Student: What surface does this antibody Fv cover on its target, an ArsR/SmtB family metalloregulator from Pseudomonadota?

The target sequence is MGALTDRERAHETARFLKVLANENRLMVLCSLNDGELTVGALHQRVPLSQSALSQHLAVLRREGFVITRREAQTIYYRIAEPRVHQLMPVVCDLFSDPT

The starting Fv is VH: EVQLQESGPSLVKPSQTLSLTCSVTGDSIIDDAWSWIRKFPGNKLEYMGYILQPGRTYYHPSLKSRISITRDTSKNQHYLQLSSVTTEDTATYYCANYGNDYWGEGTLVTVSA VL: DIVLTQSPATLSVTPGDSVSLSCRASQSVYKLLHWYQQKSHESPRLLIKYASTLESGIPSRFSGSGSGTDFTLSINSVETEDFGMYFCQQLFSVSRTFGGGTKLEIK

Backbone model:
Amino acid sequence: MGALTDRERAHETARFLKVLANENRLMVLCSLNDGELTVGALHQRVPLSQSALSQHLAVLRREGFVITRREAQTIYYRIAEPRVHQLMPVVCDLFSDPT
Amino acid sequence: EVQLQESGPSLVKPSQTLSLTCSVTGDSIIDDAWSWIRKFPGNKLEYMGYILQPGRTYYHPSLKSRISITRDTSKNQHYLQLSSVTTEDTATYYCANYGNDYWGEGTLVTVSA
Amino acid sequence: DIVLTQSPATLSVTPGDSVSLSCRASQSVYKLLHWYQQKSHESPRLLIKYASTLESGIPSRFSGSGSGTDFTLSINSVETEDFGMYFCQQLFSVSRTFGGGTKLEIK
């Protein structure tokens, strides 16, 4: 991995990882590993107030980790960053109970 | 219902830049990401890439040096530019949203001298 | 790059038959795999999301299963409208590779 010895690339990688380094955002992203969810469904999985969840979703949207789509009056969230698609199943599997 | 429509030239000469427009209409349009897919003769599909927002794009590695996807949110359009085309770029080009829930009708582009 | 191998290349069946189509990935893509149908002169249509989730508006005779490297699209009691091409697509890597397709044709 010669690219991570370059300062600019290491900085960008660290910034990317800092977005993931939050327990609430990790829970949101792991909830989205197998598909898309509404804000209501996410709220049932992440123990946050609706306003706090919305703030974390805004961070993830701004960083390009998630996008939304609309179906009628319902808004769904889904992962849009390829590196998040690749990392989160591994992370969730590594830190889940072995059984 | 969301509808996508490709437009642009059907014939492009080798070494030129292929430029296509996708127009999105419908009563449920919100922030989505927009992508381009092509189907070669022989039924091979290739995902070319997508755009989340200006400056945030994701491209198939084999196309990265030649492809540009851009968008104009005010017009509900997104654009494909593929430079230095060859006859191997002859394909039907589709636009779609990121999740591939909605597809355009496709437009055949032939690259020929 | 991740290669998706679909088998069989062609499947000839009579309406009413039940069939299974295979998609195998060269490395694990977890559940990040979609299935599409493309009929002659039409655009592709999404059938199954994330290996097993049926897309809205798709008949329940379609189902998907699998994870990791081995995936199956099943059609219970094929109807005449189901003939055409079927493609799998991985969403794990940025290339979002499609399989080579399976042609479902009338016997």

Tutor: It covers a patch of strands, loops and helix. VH lies over Ile67, Arg78 and Ala80 to Pro82, while VL reaches Asp34 to Glu36 and the helix bearing His85, Gln86 and Pro89. Numbering is sequential along each chain; binder residues carry VH or VL, and unlabelled ones are the target's. Every structure and binding effect here is a model's estimate, not a measurement.

Student: With the starting design as the reference, what does VL Phe92→His do?

Tutor: It is predicted to be strongly deleterious. VL Phe92 rests against Gln86 and hydrogen-bonds to it through its own backbone. With histidine, the complex cannot be placed reliably, so the contacts offer no explanation.

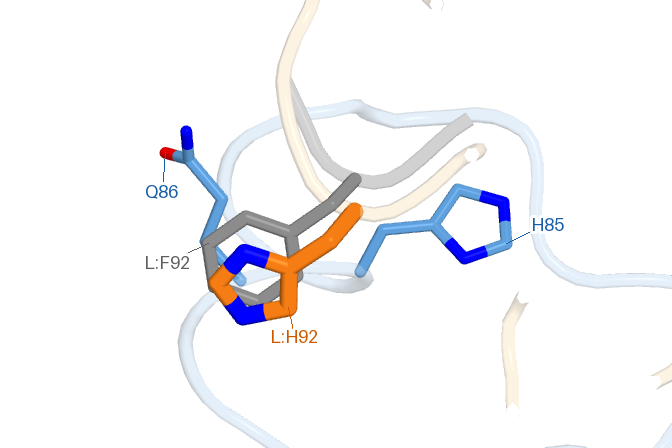
VL Phe92→His near His85 and Gln86, with the old side chain gray, the new one orange and target residues blue. Each close-up shows one of several predicted models, with close polar atoms joined by dashes; the text follows the consensus of the predictions, so the two can differ.

Student: What about VH Tyr50→Pro with VH Leu52→Pro?

Tutor: The pair is far inferior by the score. VH Tyr50 bonds to the Ala80 backbone and touches Pro82, while VH Leu52 covers Gly64 and Ile67. No dependable pose emerges with the prolines, which may distort the backbone here.

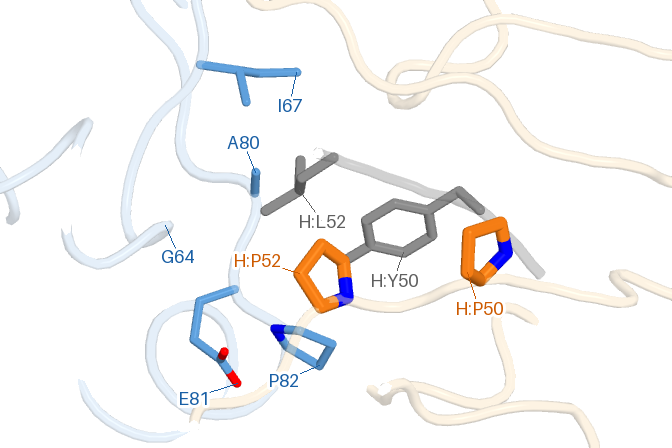
VH Tyr50→Pro and VH Leu52→Pro, overlaid on the reference pose near Gly64, Ile67, Ala80 and Pro82.

Student: And VL Phe92→Asn?

Tutor: The modelled interaction gets much weaker. Asparagine offers less surface to Gln86 than phenylalanine, but the pose is too uncertain to confirm that as the cause.

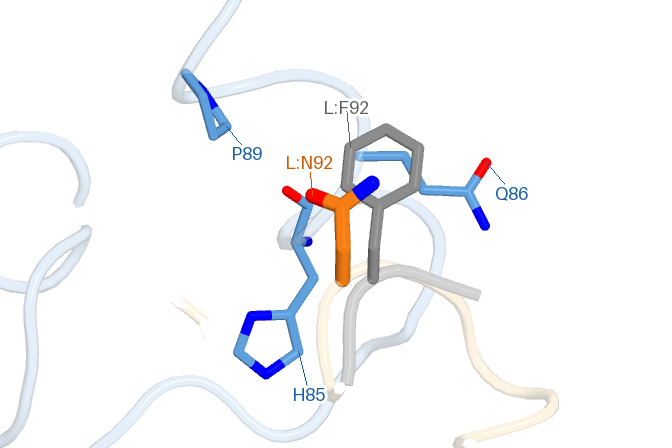
VL Phe92→Asn, overlaid on the reference pose near His85, Gln86 and Pro89.

Student: How does VH Ala33→Tyr fare?

Tutor: It is inferior by the score. The ring presses against Ile67, which alanine only grazes, but VH Asp32 and VH Asp101 lose their salt bridges to Arg78, and VH Leu52 leaves Gly64. The bulk probably displaces its neighbours.

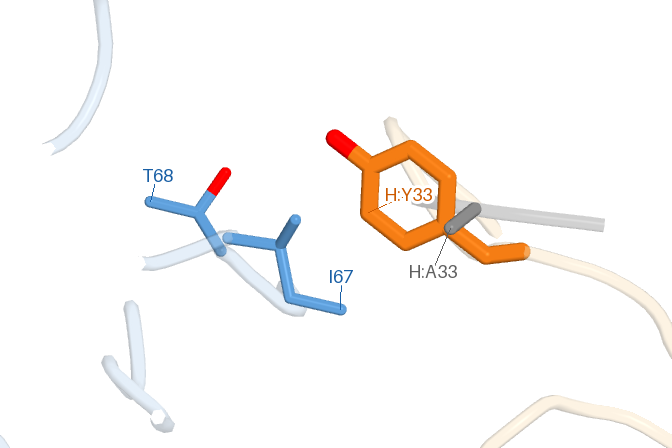
VH Ala33→Tyr beside Ile67 and Thr68.

Student: Suppose VH Tyr50→His comes with VL Phe92→Asn?

Tutor: Together they are predicted to be deleterious. The binder sits differently: VH His50 keeps no lasting contact in place of those with Ala80 and Pro82, and VL Asn92 only brushes Gln86. The setback is smaller than with the asparagine alone.

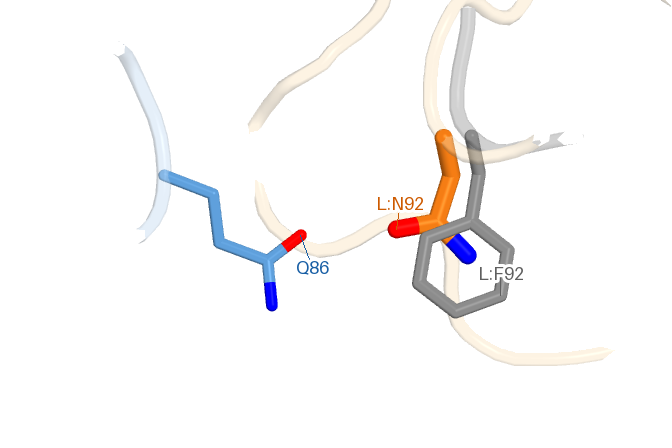
VL Phe92→Asn near Gln86, with the reference binder overlaid on the new pose.

Student: What happens with VH Leu52→Asn?

Tutor: The prediction is neutral. Asparagine gives up leucine's hold on Gly64 and Ile67 and just grazes Glu81. VH Pro54 settles against Glu63 and Gly64, perhaps compensating for this and other lost contacts.

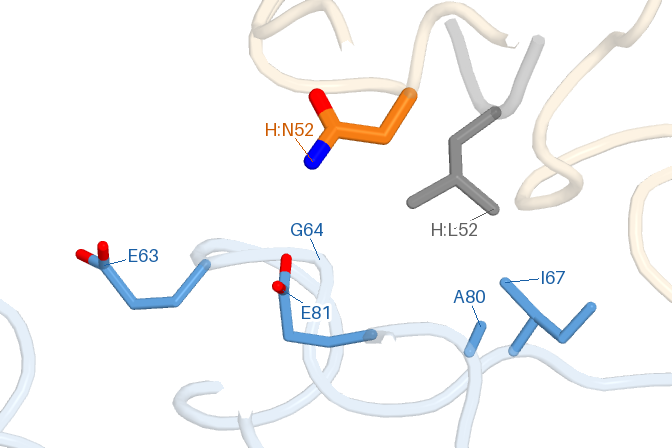
VH Leu52→Asn among Glu63, Gly64, Ile67, Ala80 and Glu81.

Student: And VH Tyr98→Phe?

Tutor: It is about level by the score. The ring stays against Ile67 and Ala80, but loses Arg78 and the hydrogen bonds to His85 and the Ile79 backbone. The VL Leu91 backbone picks up a bond to His85. The hydroxyl therefore seems dispensable.

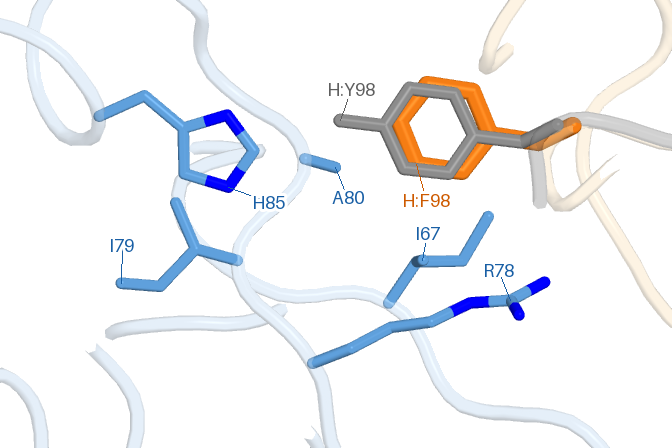
VH Tyr98→Phe with Ile67, Arg78, Ile79, Ala80 and His85.

Student: What does VH Ser28→Arg change?

Tutor: The modelled interaction is essentially unchanged. Serine scarcely reaches Arg70, and arginine finds no regular partner, as suits a position on the rim.

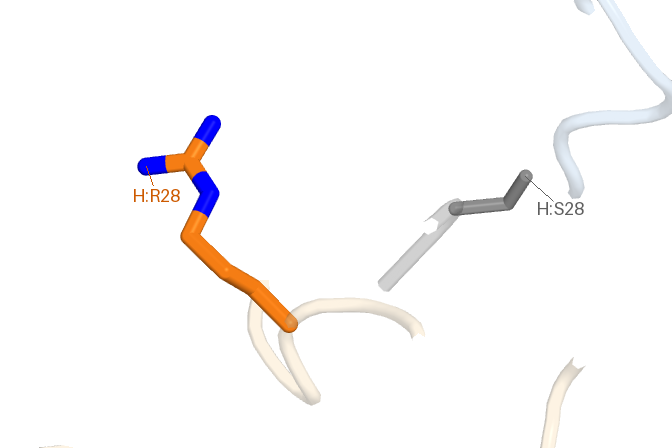
VH Ser28→Arg, with the reference binder overlaid on the new pose and no target residue close enough to draw.

Student: How about VH Tyr50→Ile?

Tutor: It is predicted to be beneficial, and becomes the reference. Isoleucine gives up the Ala80 and Pro82 contacts and makes no stable ones itself. However, VH Arg56 gains a salt bridge to Glu81, despite nearing the like-charged Arg83, and VH Tyr58 hydrogen-bonds to Arg83. VH Asp32 loses Arg78, and VH Leu52 leaves Gly64 and Ile67. The gain looks indirect, with the loop resettling around a compact hydrophobic residue.

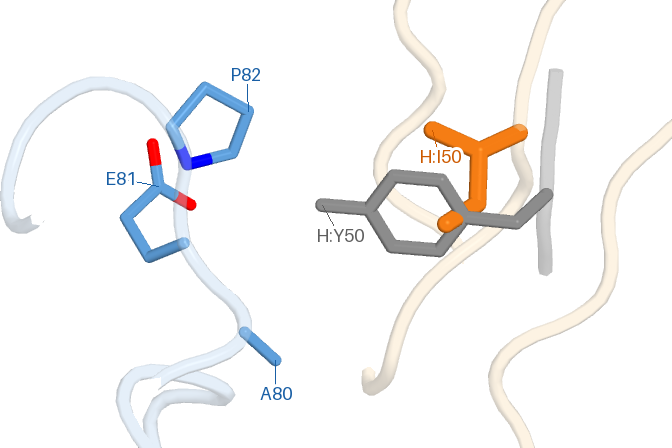
VH Tyr50→Ile near Ala80, Glu81 and Pro82.

Student: On that reference, what does VH Leu52→Met do?

Tutor: The modelled interaction gets weaker. Leucine now lies against Ala80, whereas methionine reaches Pro82. VH Arg56 loses its bond to the Glu63 backbone and VH Tyr58 lets go of Glu81, which probably outweighs new packing elsewhere.

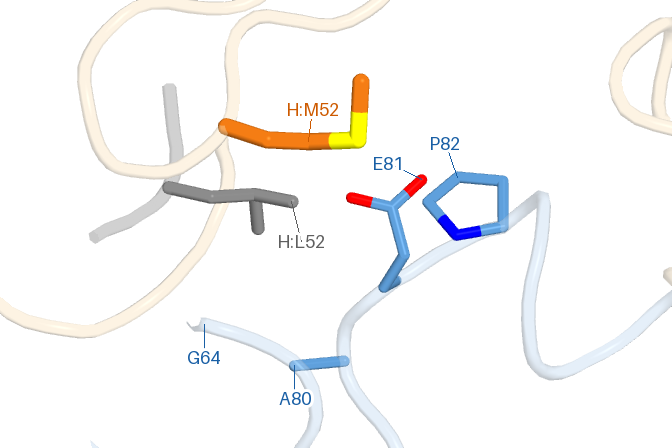
VH Leu52→Met near Gly64, Ala80, Glu81 and Pro82.

Student: And VL Leu32→Arg?

Tutor: That design is inferior by the score. Leucine simply leans on His85; arginine adds hydrogen bonds to Asn33 and His85 and touches Pro89. Yet VH Tyr98 loses its His85 bond and VH Leu52 leaves Ala80. The new bonds may not repay the cost of burying a charge.

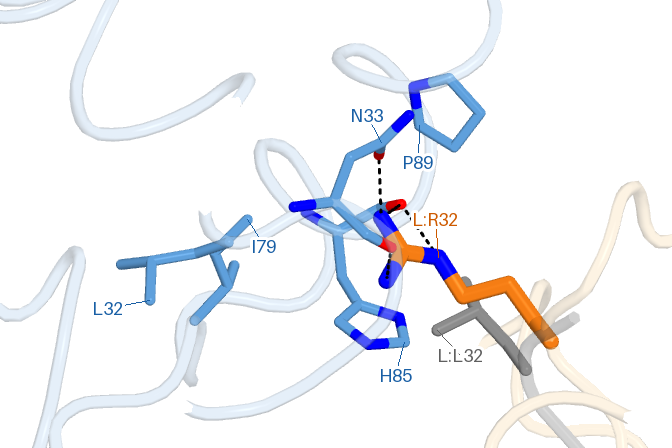
VL Leu32→Arg among the target's Leu32, Asn33, Ile79, His85 and Pro89.

Student: What about VH Gly99→Ser with VL Tyr50→Ser?

Tutor: The combination is predicted to be deleterious. VH Ser99 hydrogen-bonds to Arg78, which glycine hardly meets. VL Ser50 swaps the ring's cover of Asp34 and Gly35 for a bond to the Asp34 backbone. VH Tyr98 also slips from Ile67 and Ile79. Lost packing may be responsible, but the replacements cannot be judged separately.

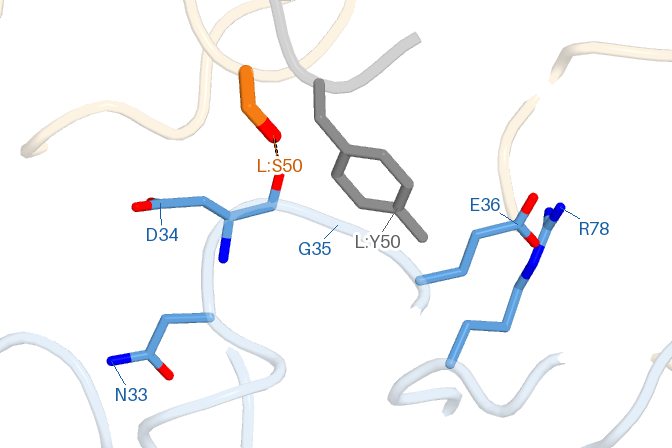
VL Tyr50→Ser near Asn33, Asp34, Gly35, Glu36 and Arg78.

Student: How does VL Leu32→Tyr compare?

Tutor: It makes the modelled interaction weaker. Tyrosine keeps leucine's His85 contact, reaches Pro89 and bonds to the Asn33 backbone, but the VH contacts with Glu63, Ala80 and Glu81 suffer. As with arginine, a larger side chain here seems to unsettle VH.

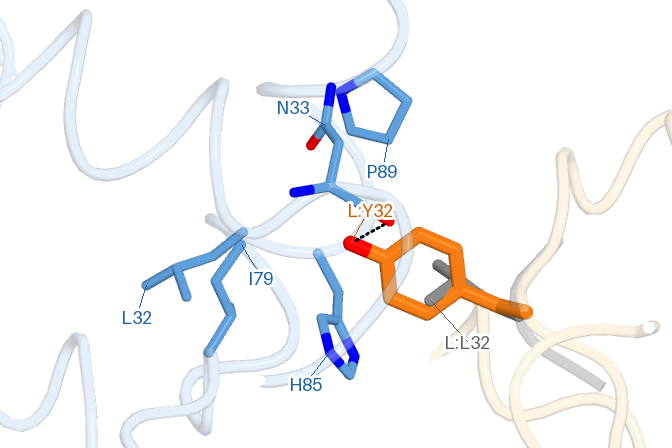
VL Leu32→Tyr among the target's Leu32, Asn33, Ile79, His85 and Pro89.

Student: And VL Leu91→Phe?

Tutor: This is superior by the score and becomes the reference, keeping VH Ile50. Leucine only skims His85, while phenylalanine lies firmly against it, plausibly filling spare room. VL Tyr30 gains Val90, VH Tyr58 nestles against Arg83, and VH Leu52 moves from Ala80 to Pro82.

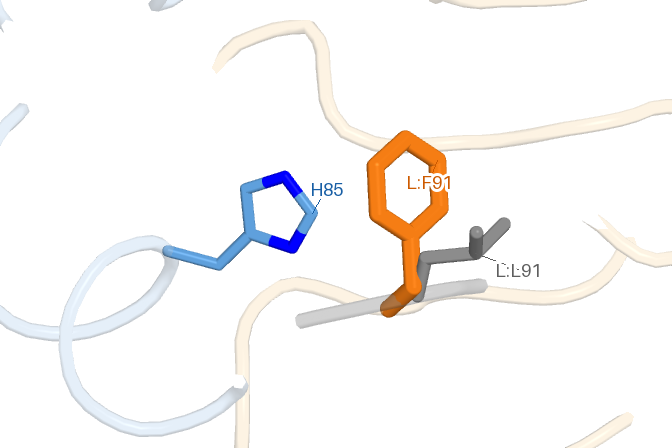
VL Leu91→Phe beside His85.

Student: What follows from VH Tyr58→Arg with VL Tyr30→Ser?

Tutor: The modelled interaction gets far weaker. VH Tyr58 spans Glu81, Pro82 and Arg83, hydrogen-bonding to both charged residues. Arginine offers a Glu81 salt bridge and a bond to the Ala80 backbone, without that packing. Serine at VL 30 abandons Pro89 and Val90. Losing broad ring surfaces probably hurts, though each one's share is unknown.

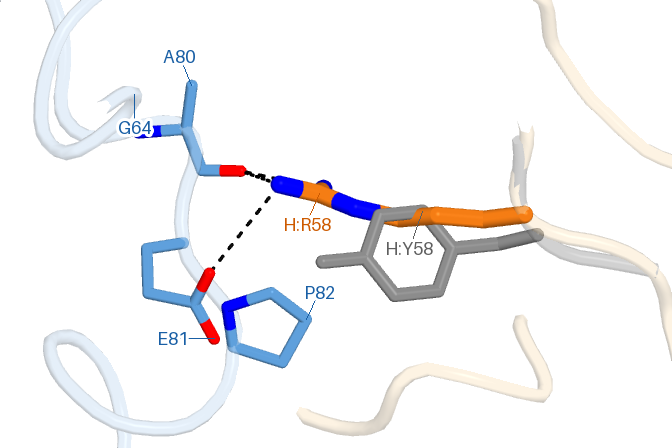
VH Tyr58→Arg near Gly64, Ala80, Glu81 and Pro82, with the reference binder overlaid on the new pose.

Student: What about VH Tyr98→Leu with VL Tyr50→Leu?

Tutor: They are predicted to be strongly deleterious. VH Leu98 touches Ile67 and Ala80 but loses tyrosine's contacts with Pro82 and His85. VL Leu50 keeps Asp34 but not Gly35. Since phenylalanine is tolerated at VH 98, flat rings may matter more than hydroxyls, though either replacement could cause the drop.

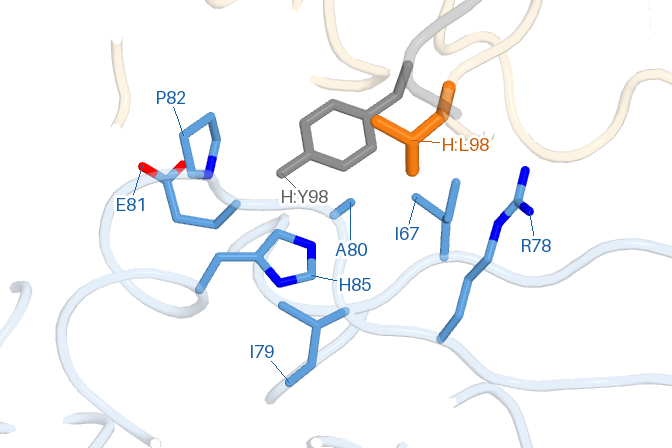
VH Tyr98→Leu near Ile67, Arg78, Ala80, Pro82 and His85.

Student: And VH Ile30→Ala with VL Phe92→His?

Tutor: The pair is superior by the score and becomes the reference. Neither isoleucine nor alanine at VH 30 holds the target in this pose. VL His92 retains phenylalanine's packing and backbone-to-backbone bond with Gln86, and adds a side-chain bond to that residue's backbone. That may help, but histidine alone is strongly deleterious in the starting prediction, so its effect appears to depend on the other replacements.

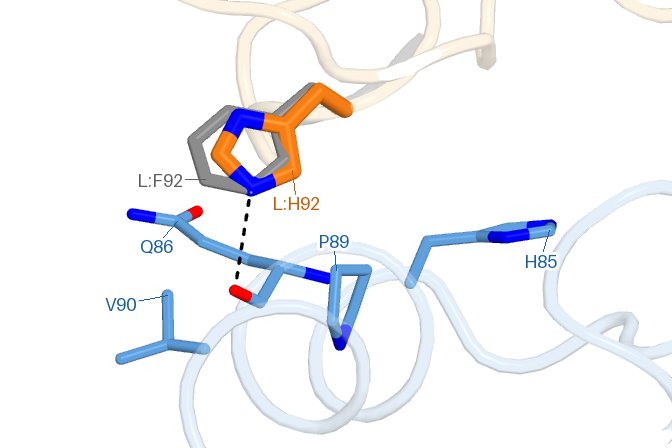
VL Phe92→His with His85, Gln86, Pro89 and Val90.

Student: Which design is best overall?

Tutor: This reference, carrying VH Ile30→Ala, VH Tyr50→Ile, VL Leu91→Phe and VL Phe92→His. It is far superior to the start by the score, and its interface is predicted with confidence.

Its sequence is VH: EVQLQESGPSLVKPSQTLSLTCSVTGDSIADDAWSWIRKFPGNKLEYMGIILQPGRTYYHPSLKSRISITRDTSKNQHYLQLSSVTTEDTATYYCANYGNDYWGEGTLVTVSA VL: DIVLTQSPATLSVTPGDSVSLSCRASQSVYKLLHWYQQKSHESPRLLIKYASTLESGIPSRFSGSGSGTDFTLSINSVETEDFGMYFCQQFHSVSRTFGGGTKLEIK

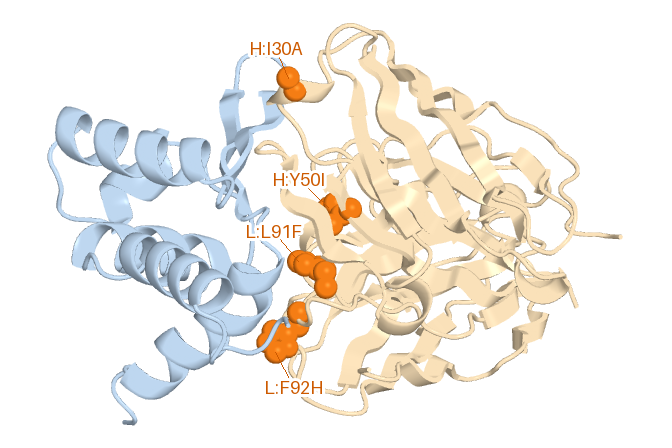
The whole final complex, with the target pale blue, the binder pale orange and side chains differing from the start as orange spheres.

Student: So what does this target want from a binder?

Tutor: The predictions favor rings spread over its surface: VH Tyr58 across Glu81 to Arg83, tyrosine or phenylalanine at VH 98 by Ile67 and Ala80, VL Phe91 against His85, VL Tyr30 on Pro89 and Val90, and VL Tyr50 over Asp34 and Gly35. The evidence for VH 58, VL 30 and VL 50 comes only from paired replacements.

Around these, they favor compact hydrophobic residues, isoleucine at VH 50 and leucine at VL 32, and keep the salt bridges from VH Arg56 to Glu81 and VL Lys49 to Glu36. Histidine at VL 92 suits Gln86, but only alongside the other retained replacements.

They disfavor bulk at VH 33 and VL 32, methionine at VH 52, asparagine at VL 92, paired prolines at VH 50 and 52, and trading the interface tyrosines for non-aromatic residues in the pairs tried. Extra hydrogen bonds often bring no predicted gain when neighbouring contacts are lost.